The target is a DUF3574 domain-containing protein from Beijerinckiaceae, or one domain of it: MRHAVAEEAKPSTGACQTLARLELFFGAGSSQKPVSHTAFARFLAREVTPRFPQGLSLFEGTGQWRDSKGRSSQEASRLLLIFYVPDTESNEKIEAIRQAYKRRFHQQSVLRADGTSCVSF

The starting binder is a 115-residue nanobody (VHH): QVQLVESGGGLVQAGGSLRLSCAASGFIESILIMYWYRQAPGKEREWVAAIDARTGETEYADSVKGRFTISRDNAKNTVYLQMNSLKPEDTAVYYCYVIGIGTYWGQGTQVTVSA

The site spans a target helix, with contacts from H37 to T49, a loop from P53 to G55, and a strand from L56 to E60. Numbering is sequential along each chain and follows no antibody scheme; residues belong to the binder unless marked as the target's. All structures and binding outcomes here are computed, and none is measured in an assay.

In the starting design, Y35, Y37, W47 and Y97 lie against the target helix, while CDR3 forms backbone hydrogen bonds with the strand. E59 makes a salt bridge with target R42, and R54 with target E60.

Trial 1 combines I33→R, R54→L and Y97→D, and binding is expected to fall sharply. Originally I33 rests on target A41 and L58, R54 pairs with target E60, and Y97 covers target T49. The variant cannot be placed reliably. Charge at packing positions and removal of the salt bridge may both contribute.

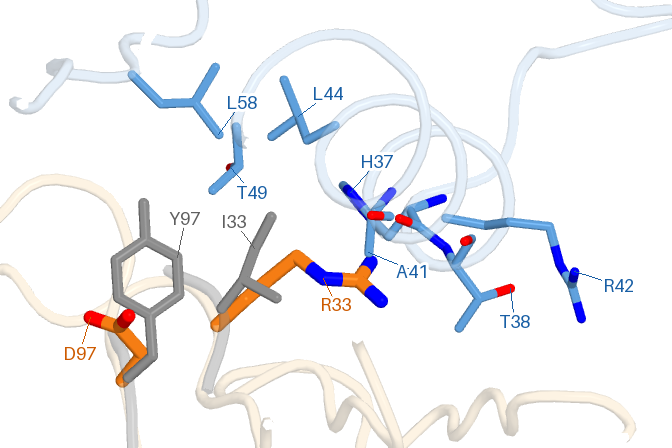
I33→R and Y97→D are overlaid on the earlier pose near target A41, T49 and L58, with old side chains gray, new ones orange and target residues blue. The close-ups each come from a single predicted structure, whose polar contacts are dashed; the text follows the consensus of the predictions, so the two can differ.

Trial 2 introduces D52→R, Y97→H and G100→T, with a strongly unfavorable predicted effect. Beforehand D52 only grazes target H37, Y97 meets target T49, and G100 pairs its backbone with target L58. No dependable complex emerges, so the cause remains unassigned.

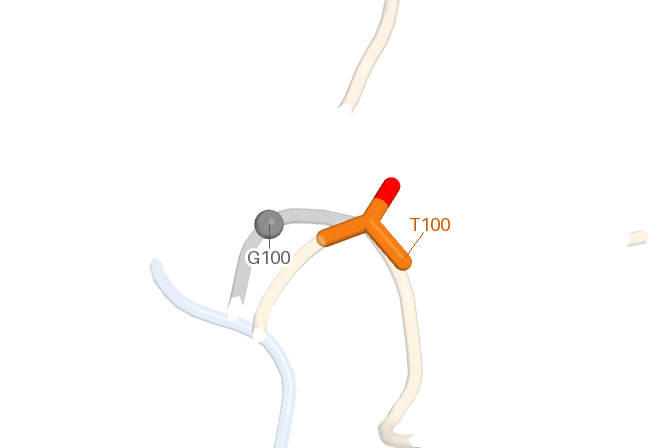
G100→T is shown with no target residue near enough to draw.

In trial 3, R54→K, G100→F and G102→L are predicted to lose heavily to the starting design. The original glycines hydrogen-bond through their backbones to target L58 and S57. Bulky replacements may obstruct that close approach, although the variant's position is too uncertain to tell.

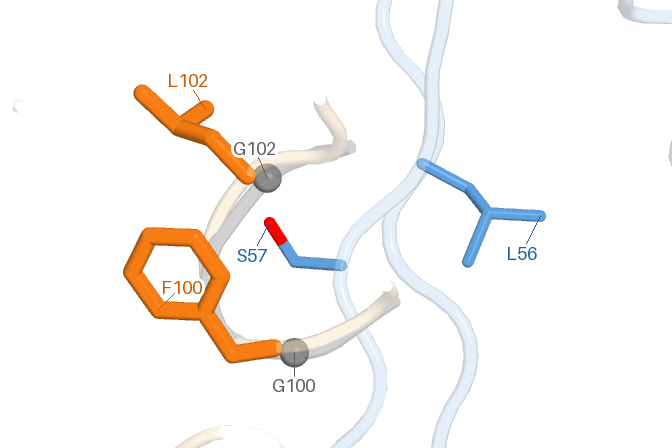
G100→F and G102→L are overlaid on the earlier pose beside target L56 and S57.

Following Y35→V in trial 4, the nanobody is expected to bind far less tightly. This CDR1 tyrosine lies against target A41 and A45 and hydrogen-bonds to the backbone of the former. Valine yields no reliable placement and is probably too short to reach the helix.

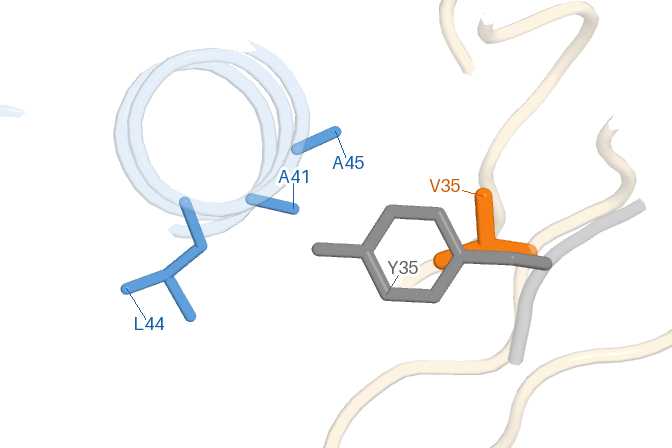
Y35→V is shown with target A41, L44 and A45.

With Y35→I in trial 5, predicted binding again drops steeply, and the binding geometry is unresolved. Hydrophobicity alone apparently does not replace the ring's contact with the target alanines.

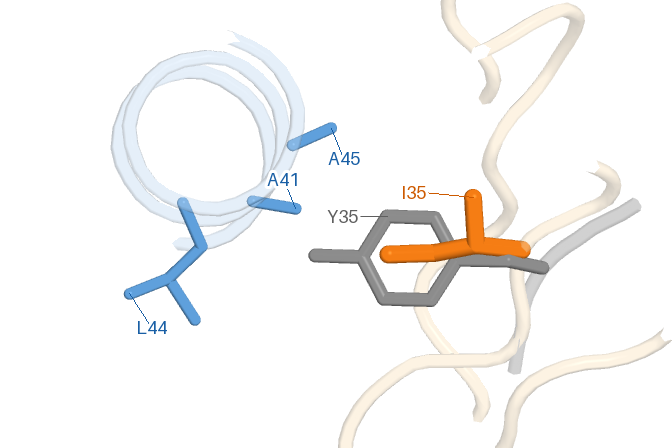
Y35→I is shown with target A41, L44 and A45.

Trial 6, Y35→N, is computed to be strongly unfavorable. Asparagine only brushes target A41, giving up the tyrosine's packing and hydrogen bond, and Y97 loses target T49. New contacts from L32 to target E60 and from D52 to target H37 do not compensate. A small polar group thus seems no substitute either.

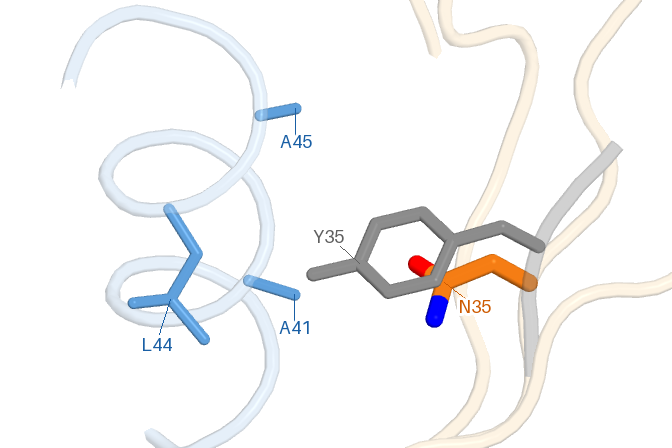
Y35→N is shown with target A41, L44 and A45.

In trial 7, D52→W is predicted to beat the starting design, and becomes the current lead. Where the CDR2 aspartate hardly reaches target H37, tryptophan hydrogen-bonds to that residue's backbone and lies against target H37, F40, A41 and E60. E57 also gains packing and a hydrogen bond with target H37. The large indole probably fills unused space between helix and strand.

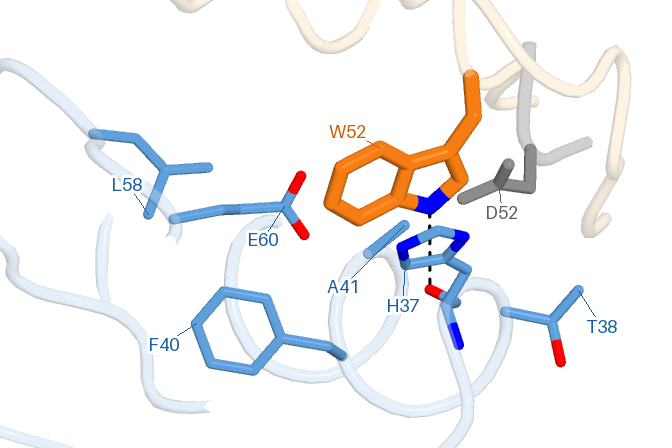
D52→W is shown among target H37, F40, A41 and E60.

After I99→R in trial 8, the modelled binder holds much less tightly than the current lead. Isoleucine in CDR3 contacts target L56 and L58, whereas the arginine variant has no trustworthy pose. A long, charged side chain plausibly suits this nonpolar patch poorly.

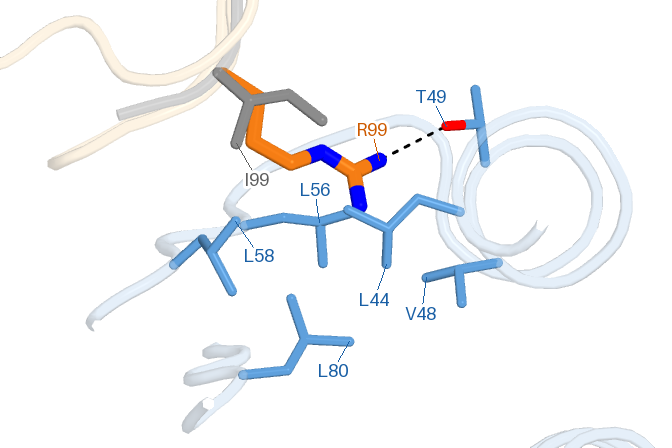
I99→R is shown near target L44, T49, L56 and L58.

With Y35→F in trial 9, binding is expected to increase, and the mutation is carried forward. Phenylalanine keeps the contact with target A45 but loses the packing and hydrogen bond at target A41. Y37 gains contact with target T49 and T103 bonds to the backbone of target G55, while I33 and I99 lose packing. Given the valine, isoleucine and asparagine results, position 35 appears to need the aromatic ring but not the hydroxyl.

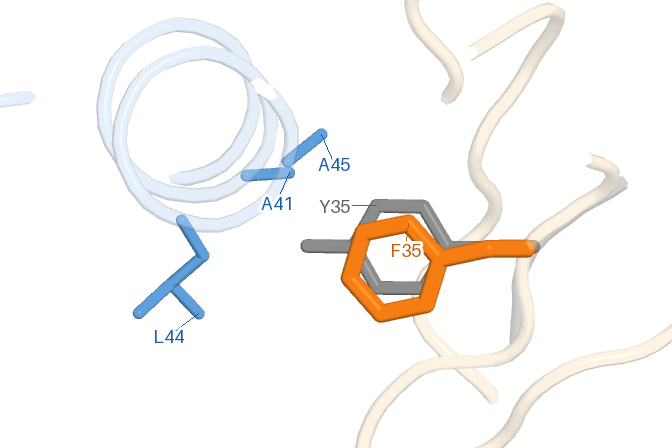
Y35→F is shown with target A41, L44 and A45.

Trial 10, I99→L, is about neutral for predicted binding and is not kept. In the current lead isoleucine only skims the target, while leucine settles against target L56, S57 and L58. The contacts do not explain why this closer fit brings no gain.

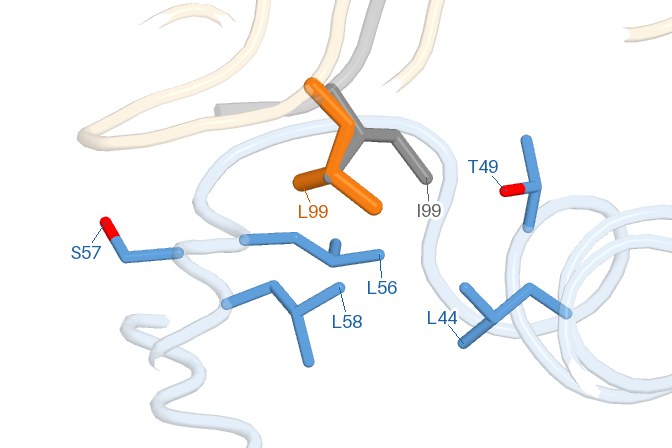
I99→L is shown beside target L56, S57 and L58.

In trial 11, L32→K, T55→D and T103→S together win on predicted binding, and all enter the current lead. K32 largely gives up leucine's contact with target L58. D55 packs against and hydrogen-bonds to target H37, which threonine scarcely reaches, while E57 loses its hydrogen bond there. S103 retains threonine's bonds to target G55 and L56 and adds a side-chain bond to the latter's backbone. F35, W52 and I99 gain packing on target L44, L58 and L56, respectively. This trial isolates no single mutation.

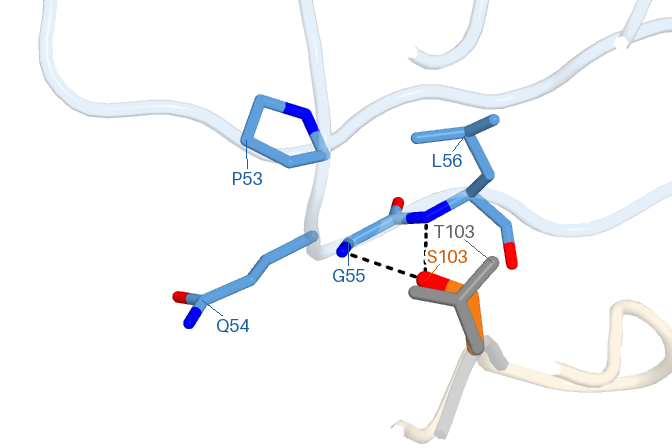
T103→S is shown with target P53, Q54, G55 and L56.

Following A50→P in trial 12, the nanobody is expected to bind less tightly. Proline presses on target A41, which alanine only grazes, but Y60 and D62 lose their polar contacts with target R42, and F35 loses target L44. Proline may distort the CDR2 backbone enough to outweigh the local gain.

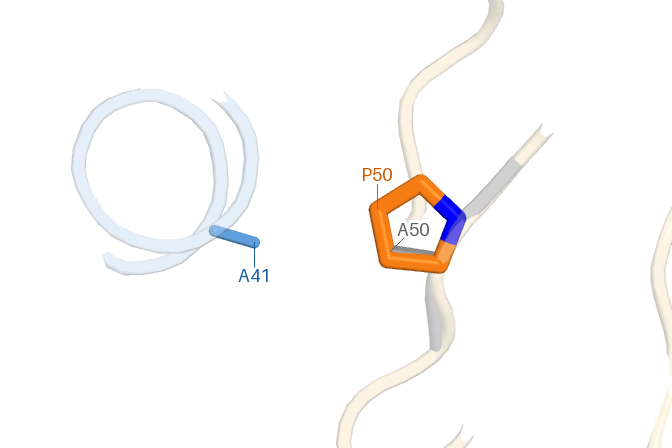
A50→P is shown next to target A41.

With the reversion D55→T in trial 13, binding is expected to stay about level, and D55 remains. Threonine loses the hydrogen bond to target H37, but E57 regains its own, perhaps in compensation. The gain in trial 11 therefore probably owes more to K32, S103 or both.

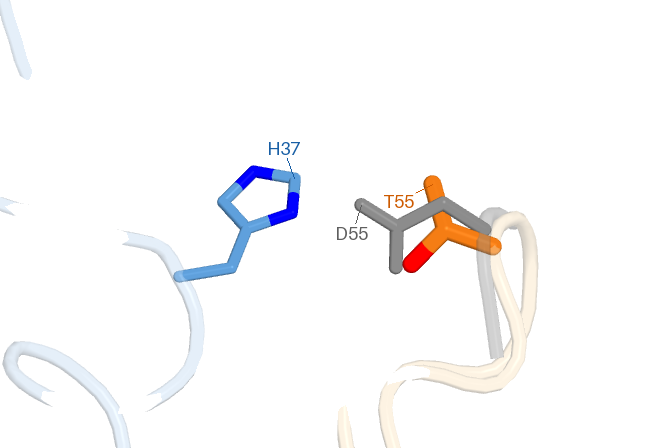
D55→T is shown next to target H37.

Trial 14 combines I33→L, I99→T and S103→R, with a strongly unfavorable computed effect. L33 still meets target A41, and T99 still meets target L56. R103, however, loses serine's bonds to target G55 and L56, G102 loses its backbone pairing, and G100 switches partner from target L58 to target L56. This slip along the strand may explain the loss, though it cannot be traced to one mutation.

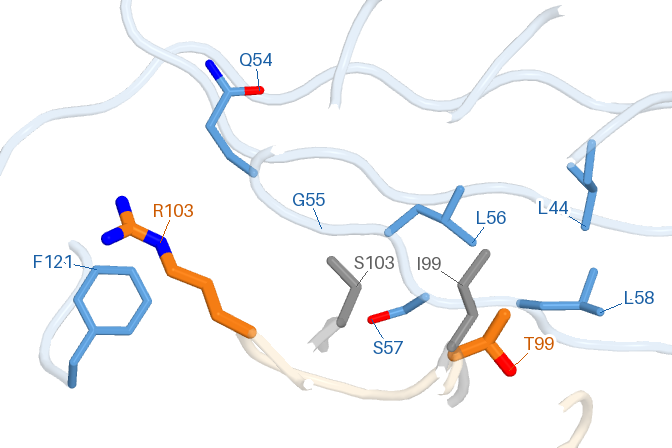
I99→T and S103→R are shown along target Q54 to L58.

In trial 15, G102→Y is predicted to lose to the current lead. Glycine's backbone bonds to target L56 and S57, whereas tyrosine makes only glancing contact. S103 also loses hydrogen bonds to target G55 and L56, although I101 gains a bond to target S57. A large side chain here probably disturbs the close backbone pairing.

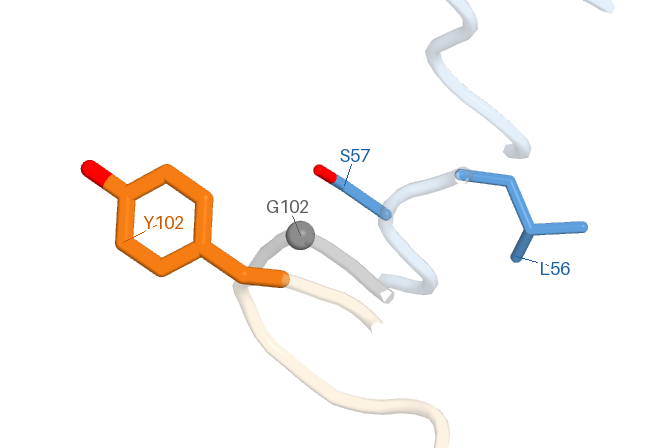
G102→Y is shown beside target L56 and S57.

After I33→P, E59→M and Y97→F in trial 16, predicted binding is far weaker, and no reliable pose is found. Methionine cannot keep the salt bridge to target R42, phenylalanine lacks a hydroxyl to bond with target T49, and proline may reshape CDR1 where I33 meets target A41. Any of these could contribute.

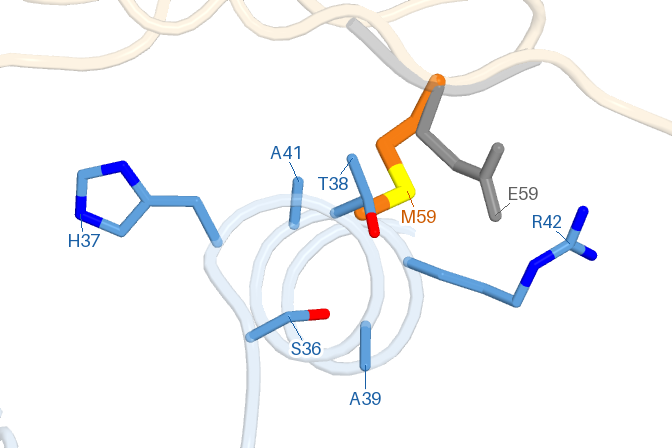
E59→M is overlaid on the earlier pose near target T38 and R42.

With E59→D, I99→T and G102→E in trial 17, binding is expected to decrease greatly. The shorter D59 keeps the salt bridge to target R42 but no longer packs against it. T99 trades contact with target S57 for a hydrogen bond to the backbone of target L56, and E102 loses glycine's bonds to the strand. That loss echoes trial 15, but the other mutations may share responsibility.

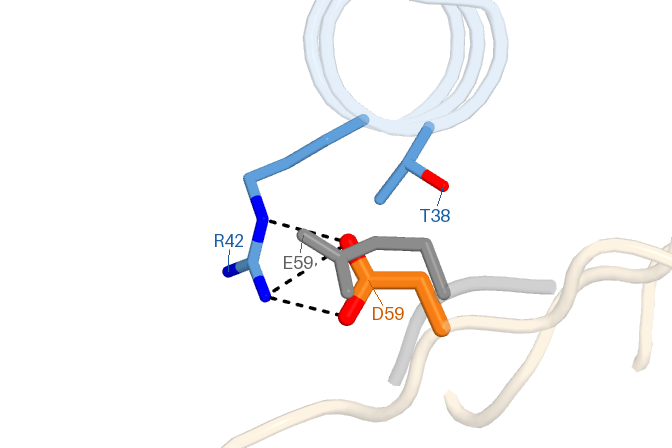
E59→D is shown with target T38 and R42.

The best design is the one from trial 11, which carries L32→K, Y35→F, D52→W, T55→D and T103→S. It has a confidently modelled interface and is predicted to bind far better than the start: QVQLVESGGGLVQAGGSLRLSCAASGFIESIKIMFWYRQAPGKEREWVAAIWARDGETEYADSVKGRFTISRDNAKNTVYLQMNSLKPEDTAVYYCYVIGIGSYWGQGTQVTVSA

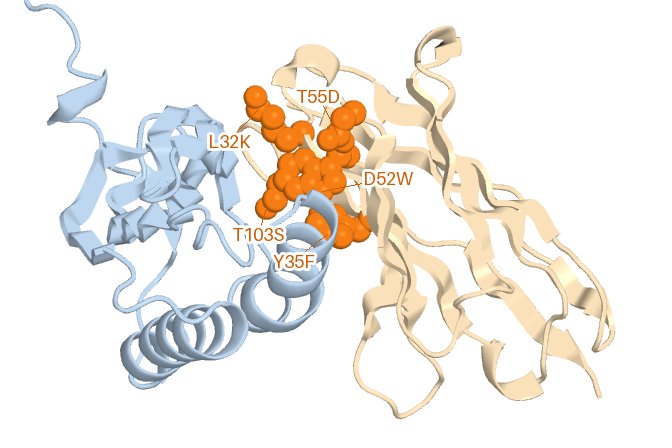
The final complex is shown with the target pale blue, the binder pale orange and side chains that differ from the start as orange spheres.

Against the target helix, the predictions favor aromatic side chains: tryptophan at 52, reaching from target H37 across to the strand, and phenylalanine at 35, over target L44 and A45. Y37, W47, Y97 and W105 complete this face, and the acidic E59 and D62 pair with target R42, though none of these is tested alone. Along the target strand, they favor close CDR3 backbone pairing, with glycine at 100 and 102 and a small hydroxyl-bearing residue at 103. Position 99 accepts isoleucine or leucine, and position 55 aspartate or threonine. The predictions disfavor smaller, nonaromatic residues at 35, arginine at 99, proline at 50 and bulk at 102, and they do not reward added contact in itself.